Editing a minibinder against a CBM2 domain-containing protein

The target, a CBM2 domain-containing protein from Plantactinospora (possibly one domain of it): MQPWRRFVGTLLAATGTVALAFAGPAAAAPRASADLAAIACRSEYQLSNVWQGGFTGSVKVTNTGTQPIEDWRLAFDLAPTTARITQAWNGLLISFYAPVRINAPRWAEDLAPGQAHEIGFSGEFVGEQSAVWISNVKLNDTPCSYT

The starting binder: GKFMKILERLAEKFKEEYGKPNGKEEIRRFLKEVEEEIEDPELKRLVREAVEKVLDAFDGYSEEELMRIVNRTAFELYKEAREKGLLSPEDAPQ

Computed backbone of the complex, before any changes:
């Protein structure tokens, strides 16, 4: 096993237990109107830990559309504005902030309809904060709904 | 700002070239283009040194490991450049 696989297990994002029921079809409607959502996504953010000047968290994105999301590109804003993401797991960090950009790794390039993927990250901030959160989550430029 | 965009472009280039036989050569060629966009000689040197440091590790890691090295190196470069007053205000927000 390669050493880099250990980061998957040590991402506190792995403890970001998705107690979320997948949206098995809670609203069992046939998806005629969902044909308008060929590309759609849902996101769930978890802040795993915060300490002085640092944090870890994760976001789980789910393809809620009818078409594959290929070569996904995740983008979001951070709060507070002093926050930066400096490392990522299960995703390739491109931009630290405004917006943060994380691209798909080769082993998880695509999200099939209904498929979810959890991206972990760590970062820094200035000042005293008890929380860091994200907003304006987009996957391939499509705004995601929030859970 | 312009410098943060340069860092993004470099990260994307490392991702693009990972695993390719000519990847390091292409990244060095791209670095020459980026250097022409940097006016400050010390900032140019810091960028070059950071890129060459990552290139020394280019072939020894998985895609995710390499990109984490890229990210760590880029953030340390950003912090050093900010500390030395080499960044314009739009690249040093907050």
């Amino acid at each position: 096993m390669q050493p880099w696989r250990r980061f998957v297990g040590t991402l506190l994002a792995a403890t970001g237990t998705v107690a979320l029921a997948f949206a098995g079809p809670a609203a069992a409607a046939p998806r005629a109107s969902a044909d308008l959502a060929a590309i759609a996504c849902r996101s769930e953010y978890q802040l795993s830990n915060v300490w002085q000047g640092g944090f870890t968290g994760s976001v789980k994105v789910t393809n809620t559309g009818t078409q594959p999301i290929e070569d996904w590109r995740l983008a979001f804003d951070l709060a507070p504005t002093t926050a930066r993401i400096t490392q990522a797991w299960n995703g390739l960090l491109i931009s630290f902030y405004a917006p943060v950009r994380i691209n798909a790794p080769r082993w998880a390039e695509d999200l099939a309809p209904g498929q979810a993927h959890e991206i972990g990250f760590s970062g820094e901030f200035v000042g005293e904060q008890s929380a860091v959160w994200i907003s304006n989550v987009k996957l391939n430029d499509t705004p995601c709904s929030y859970t | 700002g312009k410098f943060m965009k340069i860092l993004e472009r470099l990260a994307e280039k490392f991702k693009e070239e990972y695993g390719k036989p000519n990847g390091k050569e292409e990244i060095r060629r791209f670095l020459k283009e980026v250097e022409e966009e940097i006016e400050d000689p010390e900032l140019k040197r810091l960028v070059r040194e950071a890129v060459e440091k990552v290139l020394d590790a280019f072939d020894g890691y998985s895609e995710e490991e390499l990109m984490r090295i890229v990210n760590r190196t880029a953030f340390e470069l950003y912090k050093e450049a900010r500390e030395k007053g080499l960044l314009s205000p739009e690249d040093a927000p907050q």

All structures and binding effects here are model predictions, and experiments might show otherwise.

Step 1. R68V shortened an arginine on the binder's helix 4 that lay against target W89. The edit was predicted to destabilize the complex severely, and the starting design remained the running best. The model could no longer place the binder reliably, perhaps because valine lacks the reach and positive charge that suit an aromatic face.

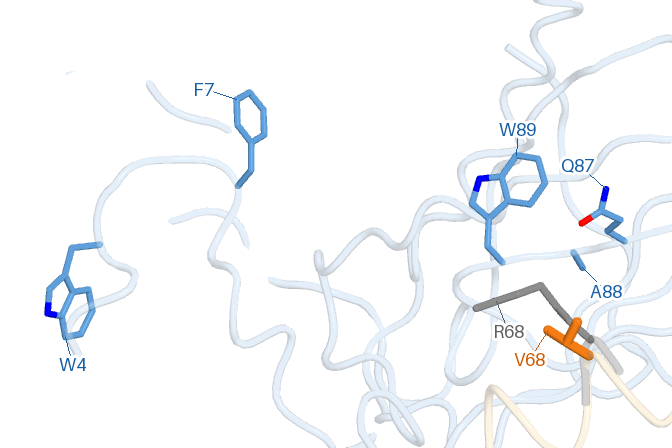
R68V near target Q87, A88 and W89, with the old side chain gray, the new one orange and target residues blue. Each close-up shows one of several predicted models, with close polar atoms joined by dashes; a bond that most other predictions lack is treated as absent in the text.

Step 2. N71Y/P93F introduced two aromatic rings. Binder N71, on helix 4, had hydrogen-bonded to the backbone of target L93, and binder P93, in the tail loop, had rested on target Y97. The variant was far less likely to bind, by the model. Its position was uncertain; tyrosine may be too bulky so close to the target's backbone, though either edit could be responsible.

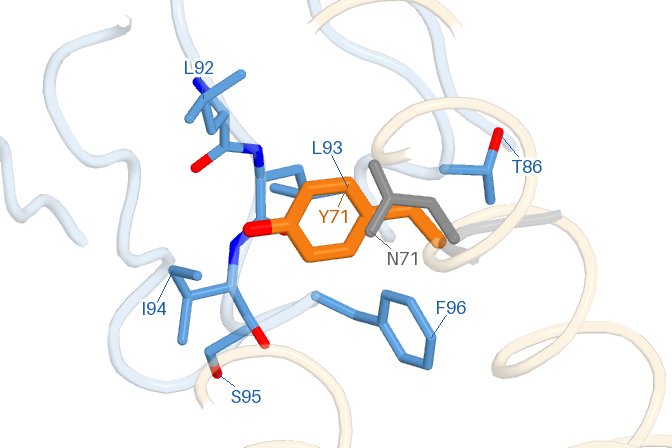
N71Y overlaid on the earlier pose, near target L92, L93 and I94.

Step 3. E64I removed a helix 4 glutamate that touched target L92 and hydrogen-bonded to W107 and the N90 backbone. It was predicted to be highly damaging. Isoleucine met target L92 and P105 but formed neither hydrogen bond, suggesting that nonpolar contact alone could not make up for leaving those groups unpaired.

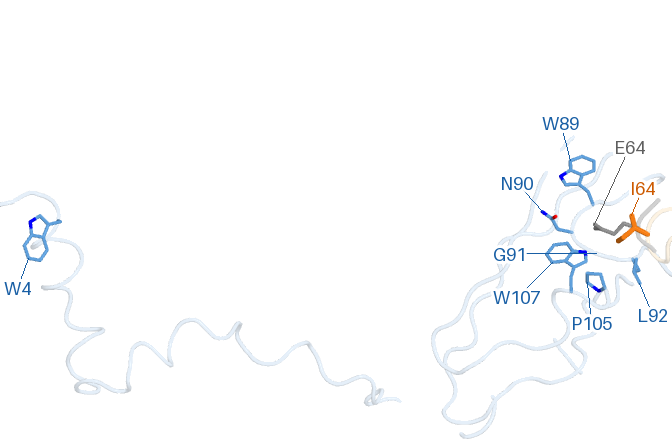
E64I beside target N90, L92, P105 and W107.

Step 4. E63N altered the neighboring glutamate, which touched target L92 and held R106 through a salt bridge and a hydrogen bond to its backbone. The result was far inferior by the score. No dependable binding arrangement emerged, probably because the shorter, neutral asparagine could not pair with the arginine's charge.

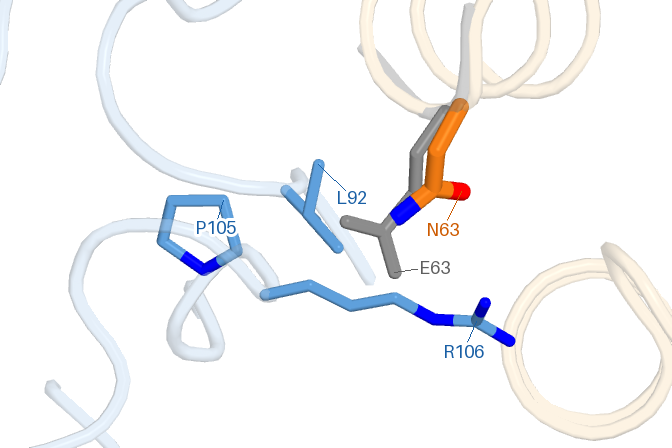
E63N overlaid on the earlier pose, near target L92, P105 and R106.

Step 5. E63R/E65K reversed two charges on helix 4, at the partner of target R106 and at a position with no lasting target contact. The pair was predicted to destabilize the complex greatly, and the binder's placement was unresolved. Repulsion between binder R63 and target R106 is plausible, although E65K was not tested separately.

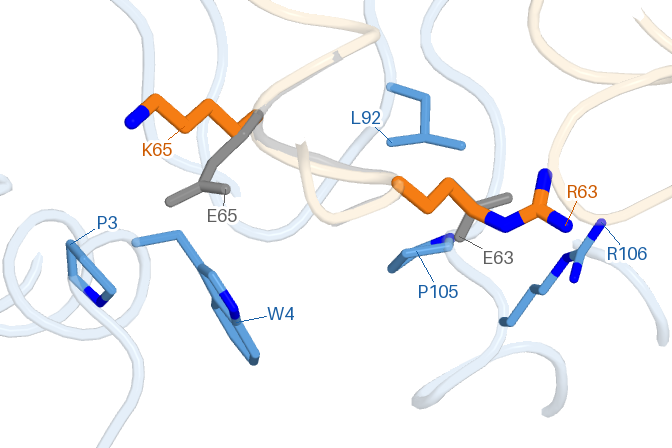
E63R/E65K overlaid on the earlier pose, near target L92, P105 and R106.

Step 6. E63Y/Q94Y put tyrosines in place of the same glutamate and of the binder's last residue, which had no steady contact. By the model, binding became much less likely. Again no trustworthy geometry was found. Neutral, positive and aromatic replacements at binder position 63 had now fared alike, pointing to the lost acid as the common cause.

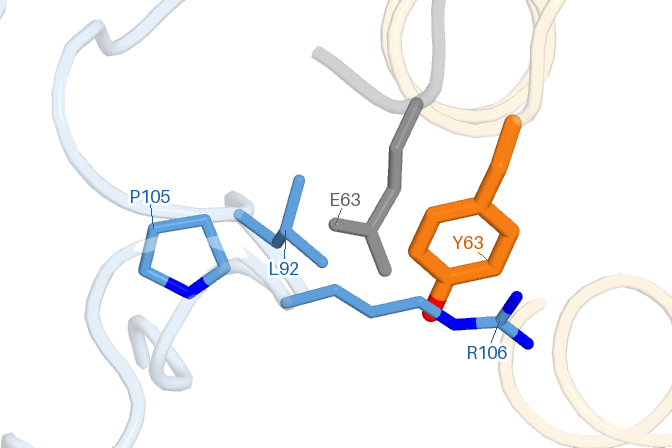
E63Y beside target L92, P105 and R106.

Step 7. P93G removed the tail proline that rested on target Y97. It was predicted to stabilize the complex substantially and was carried forward as the running best. Glycine only grazed target T81, R84 and Y97, but binder L7 and Y78 now lay against target F96, and binder F75 reached target V126. A more flexible tail may have let the helices settle onto this hydrophobic patch.

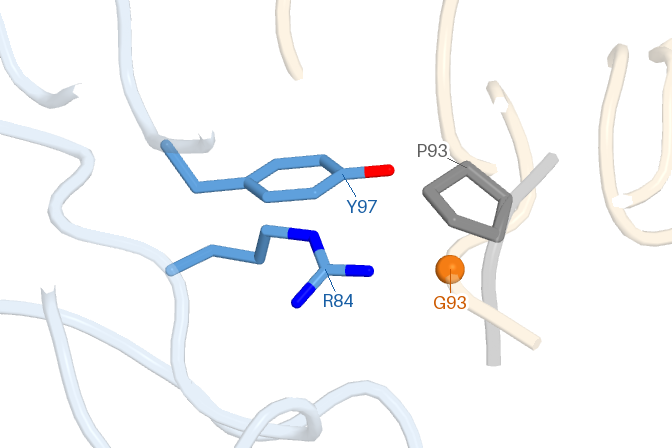
P93G near target R84 and Y97.

Step 8. Y18F/F75Y removed one hydroxyl and added another. Binder Y18, in a loop, had touched target R106 and hydrogen-bonded to it through the backbone; F75, on helix 4, had contacted target R84, T86, F96, E124 and V126. The variant was inferior to the running best by the score. F18 kept its contacts, while Y75 gained a hydrogen bond to target E124 and left V126. Binder A74 met target F96, but L7 and Y78 lost it, and binder E64 lost its bond to target N90. These losses may have outweighed the gains, with neither edit clearly to blame.

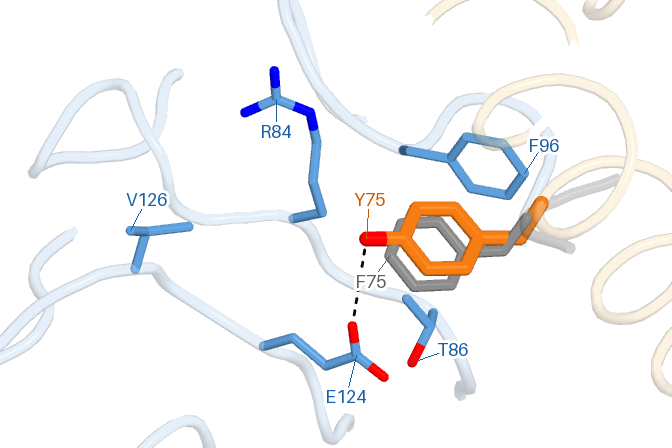
F75Y among target R84, T86, F96, E124 and V126.

Step 9. K15W replaced a helix 1 lysine lying against target L92 and N103. It was predicted to be damaging. Tryptophan kept L92 and made a backbone hydrogen bond with target R106, but lost N103. Binder L7, E64 and F75 also lost contacts with target F96, N90 and V126, respectively, so the large ring may have shifted the binder.

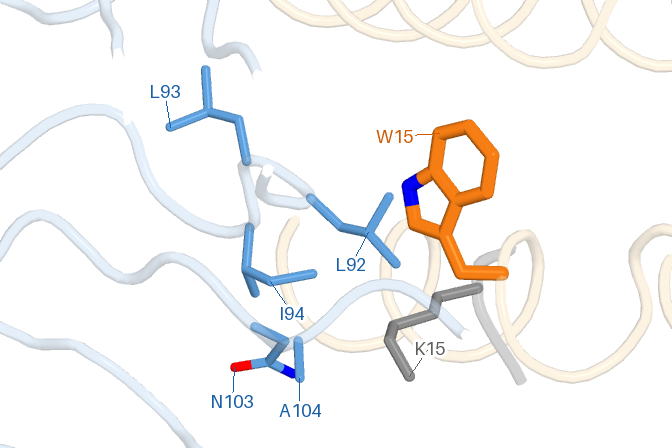
K15W near target L92, I94 and N103.

Step 10. E16D/A74F/F75Y/Y78W combined a helix 1 edit, where the binder had no steady contact, with three on helix 4. There A74 had brushed target F96, F75 had covered the patch from R84 to V126, and Y78 had touched F96 and hydrogen-bonded to R84. The set was predicted to be advantageous and became the running best. Binder F74 sat against target F96 and Y75 hydrogen-bonded to E124, while W78 only skimmed R84 and Y97 and D16 remained uninvolved. Binder R68 gained a bond to the target's A88 backbone. Binder K79 lost a salt bridge to target E124, but binder R82 no longer lay near the like-charged target R84. Aromatic contact and less repulsion may have helped, though no single edit can be credited.

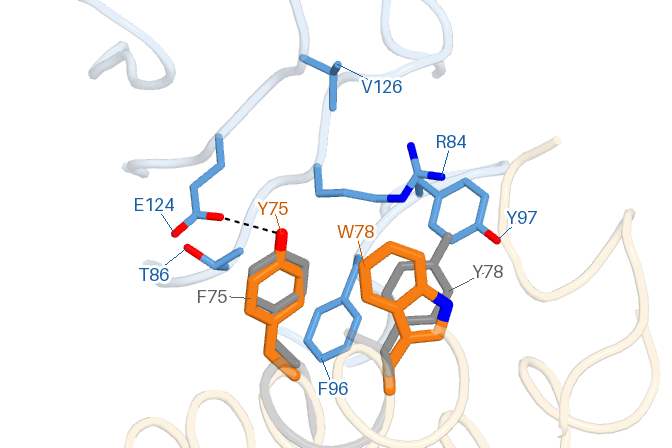
F75Y/Y78W near target R84, T86, F96, Y97 and E124.

Step 11. V70R placed a long, charged side chain at a helix 4 position that had no steady target contact. The model judged this variant less likely to bind. R70 hydrogen-bonded to the target's L93 backbone, but binder N71 lost its own bond there. Binder R68 and N71 bonded to target Q87 instead, and binder Y18 no longer leaned on target R106. The arginine seemingly displaced an existing interaction.

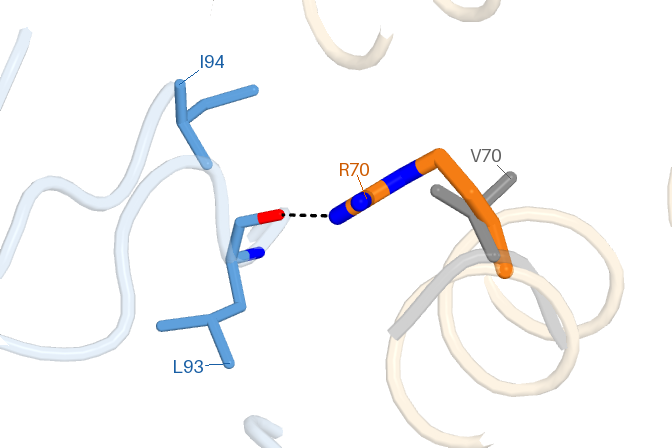
V70R beside target L93 and I94.

Step 12. E8R/M67Q/F74L/A92L changed both contacting helices and the tail. Binder E8 had touched target I94 and S95 and formed a salt bridge with R101. Binder M67, F74 and A92 had met target L92, F96 and, faintly, R84, respectively. The combination was far inferior by the score. R8 now faced the like-charged target R101, and L74 and the new tail leucine made only glancing contacts. Q67 bonded to the backbone of target N90 and G91, while binder E63 lost its bond to the R106 backbone. Charge repulsion and reduced cover of target F96 are plausible causes, but were not separated.

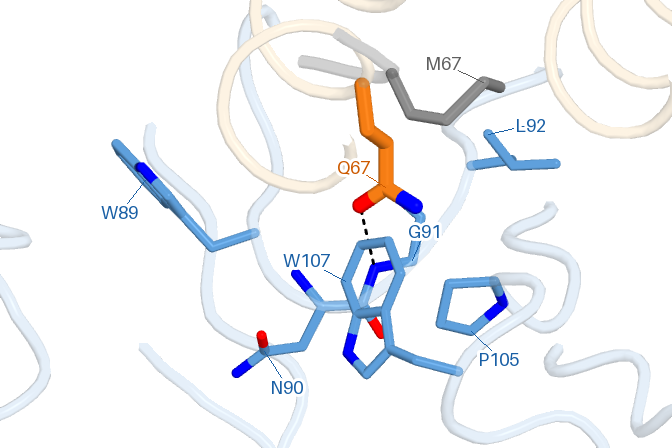
M67Q near target N90, G91, L92 and W107, with the old binder overlaid on the new pose.

Step 13. E64P put proline near the start of helix 4, where glutamate had touched target L92 and hydrogen-bonded to N90 and W107. It was predicted to destabilize the complex sharply. Proline hardly reached L92, and binder R68 lost its bond to target A88. As with isoleucine, the likely cost was that nothing took over the glutamate's hydrogen bonding.

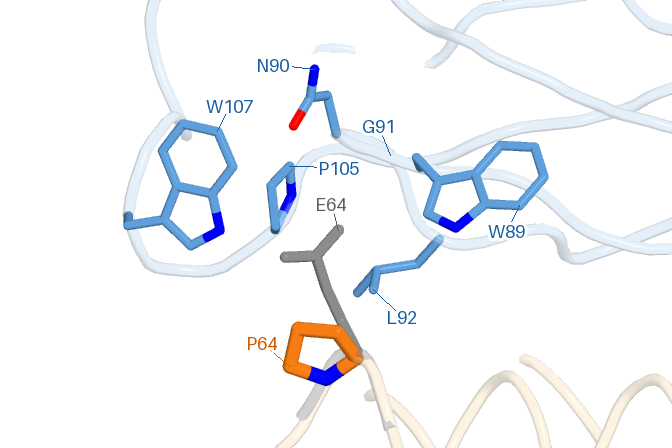
E64P near target N90, L92 and W107.

Step 14. E63K/Y75L changed the binder's partner for target R106 and the tyrosine that touched target R84, T86 and F96 and bonded to E124. The pair was predicted to be severely damaging, and the model found no reliable way to seat the binder. Losing the acid at position 63 could explain this, so the leucine's own effect remained unknown.

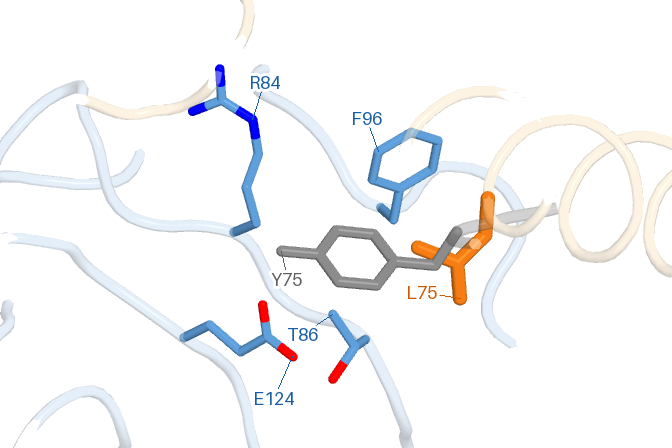
Y75L among target R84, T86, F96 and E124.

Step 15. E64P/M67D replaced the binder's hydrogen-bond partner for target N90 and W107, along with the methionine a turn away that lay on target L92. The variant was superior by the score and took over as the running best. D67 stayed against L92 and hydrogen-bonded to W107, while P64 rested on that tryptophan. On helix 1, L7 regained target F96 and E8 and E12 bonded to target N103, though A11 lost target I94. Because E64P alone had fared much worse in the same background, M67D made the difference, probably by giving W107 a new acceptor. M67D was never tried without the proline.

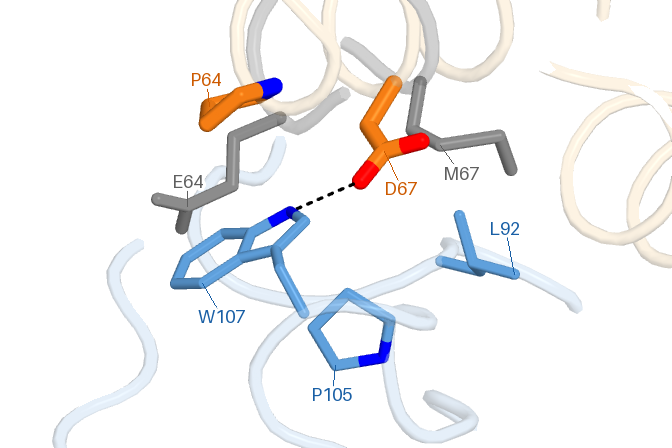
E64P/M67D near target L92, P105 and W107, with the old binder overlaid on the new pose.

Step 16. E8N/E90H removed two binder acids. E8 had touched target I94, paired with R101 and hydrogen-bonded to N103; E90, in the tail, had a backbone hydrogen bond with target Y97. The model made binding far less likely. H90 kept the backbone bond and binder W78 gained contact with target R84, but N8 retained only I94. Its lost polar interactions are the likelier cause, although E8N was not isolated.

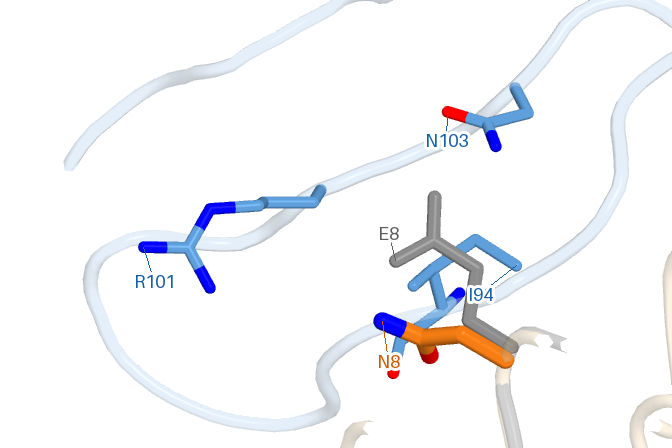
E8N beside target I94, R101 and N103.

Step 17. E8N/E12R/N71V/E90D revisited binder E8 and E90, the partners of target R101 and Y97. It also changed E12, bonded to target N103, and N71, which touched target L92 and bonded to the backbone of A88, G91 and L93. The set was predicted to destabilize the complex heavily, leaving the binder's location in doubt. Valine's side chain cannot hydrogen-bond, and R12 may repel target R101, but their shares of the loss were unknown.

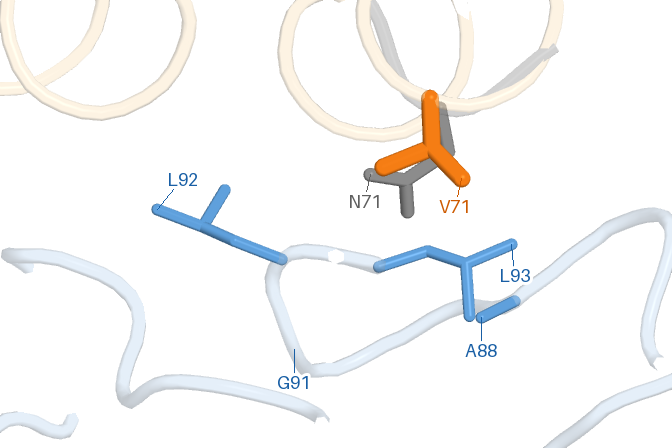
N71V overlaid on the earlier pose, near target A88, G91, L92 and L93.

Step 18. E12I/F74L/D91W/A92S changed binder E12, bonded to target N103; F74, by now only lightly touching target F96; and tail residues D91 and A92, which had a backbone hydrogen bond and a faint contact with target Y97, respectively. The edits were predicted to be damaging. I12 merely grazed N103, L74 still skimmed F96, and neither new tail residue held a contact. Binder Q94 reached target Y97, but binder E8 and E90 lost their bonds to N103 and Y97. The scattered loss of hydrogen bonds may explain the decline.

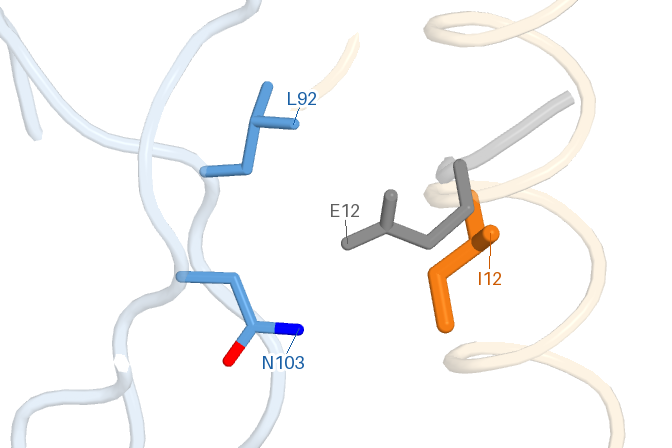
E12I near target L92 and N103.

The overall best came from step 15 and carried E16D/E64P/M67D/A74F/F75Y/Y78W/P93G. It was far superior to the start by the score, with a confidently modelled interface.

The final binder: GKFMKILERLAEKFKDEYGKPNGKEEIRRFLKEVEEEIEDPELKRLVREAVEKVLDAFDGYSEPELDRIVNRTFYELWKEAREKGLLSPEDAGQ

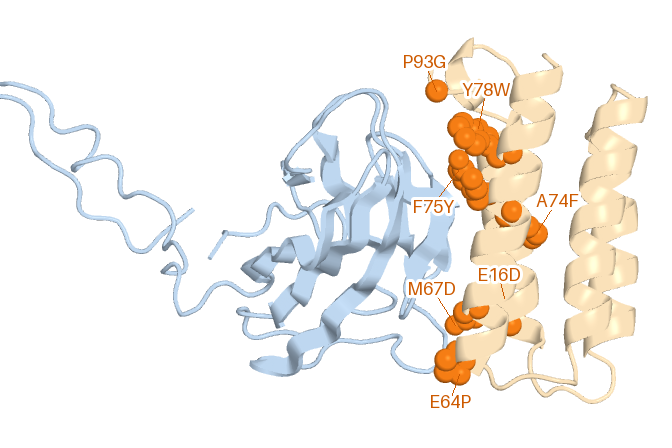
The whole final complex, with the target pale blue, the binder pale orange and side chains that differ from the start as orange spheres.

Against this target, the predictions favor acids at binder positions 63 and 8, facing target R106 and R101. They favor a hydrogen-bond acceptor for target W107, supplied by E64 or by D67 alongside P64. The best design also kept binder R68 against target W89, the compact amide of N71 along the target's backbone, E12 bonded to target N103, and K15 paired with target D71 and E109.

Around target F96 and Y97, the predictions favor hydrophobic and aromatic side chains, provided by binder M4, L7, Y75 and W78, with Y75 also bonding to target E124 and glycine at position 93 of the tail. They disfavor neutral or positive residues opposite target R101 and R106, leaving target W107 without a polar partner, valine at binder position 68, tryptophan at 15, and an arginine at 70 that competes with binder N71.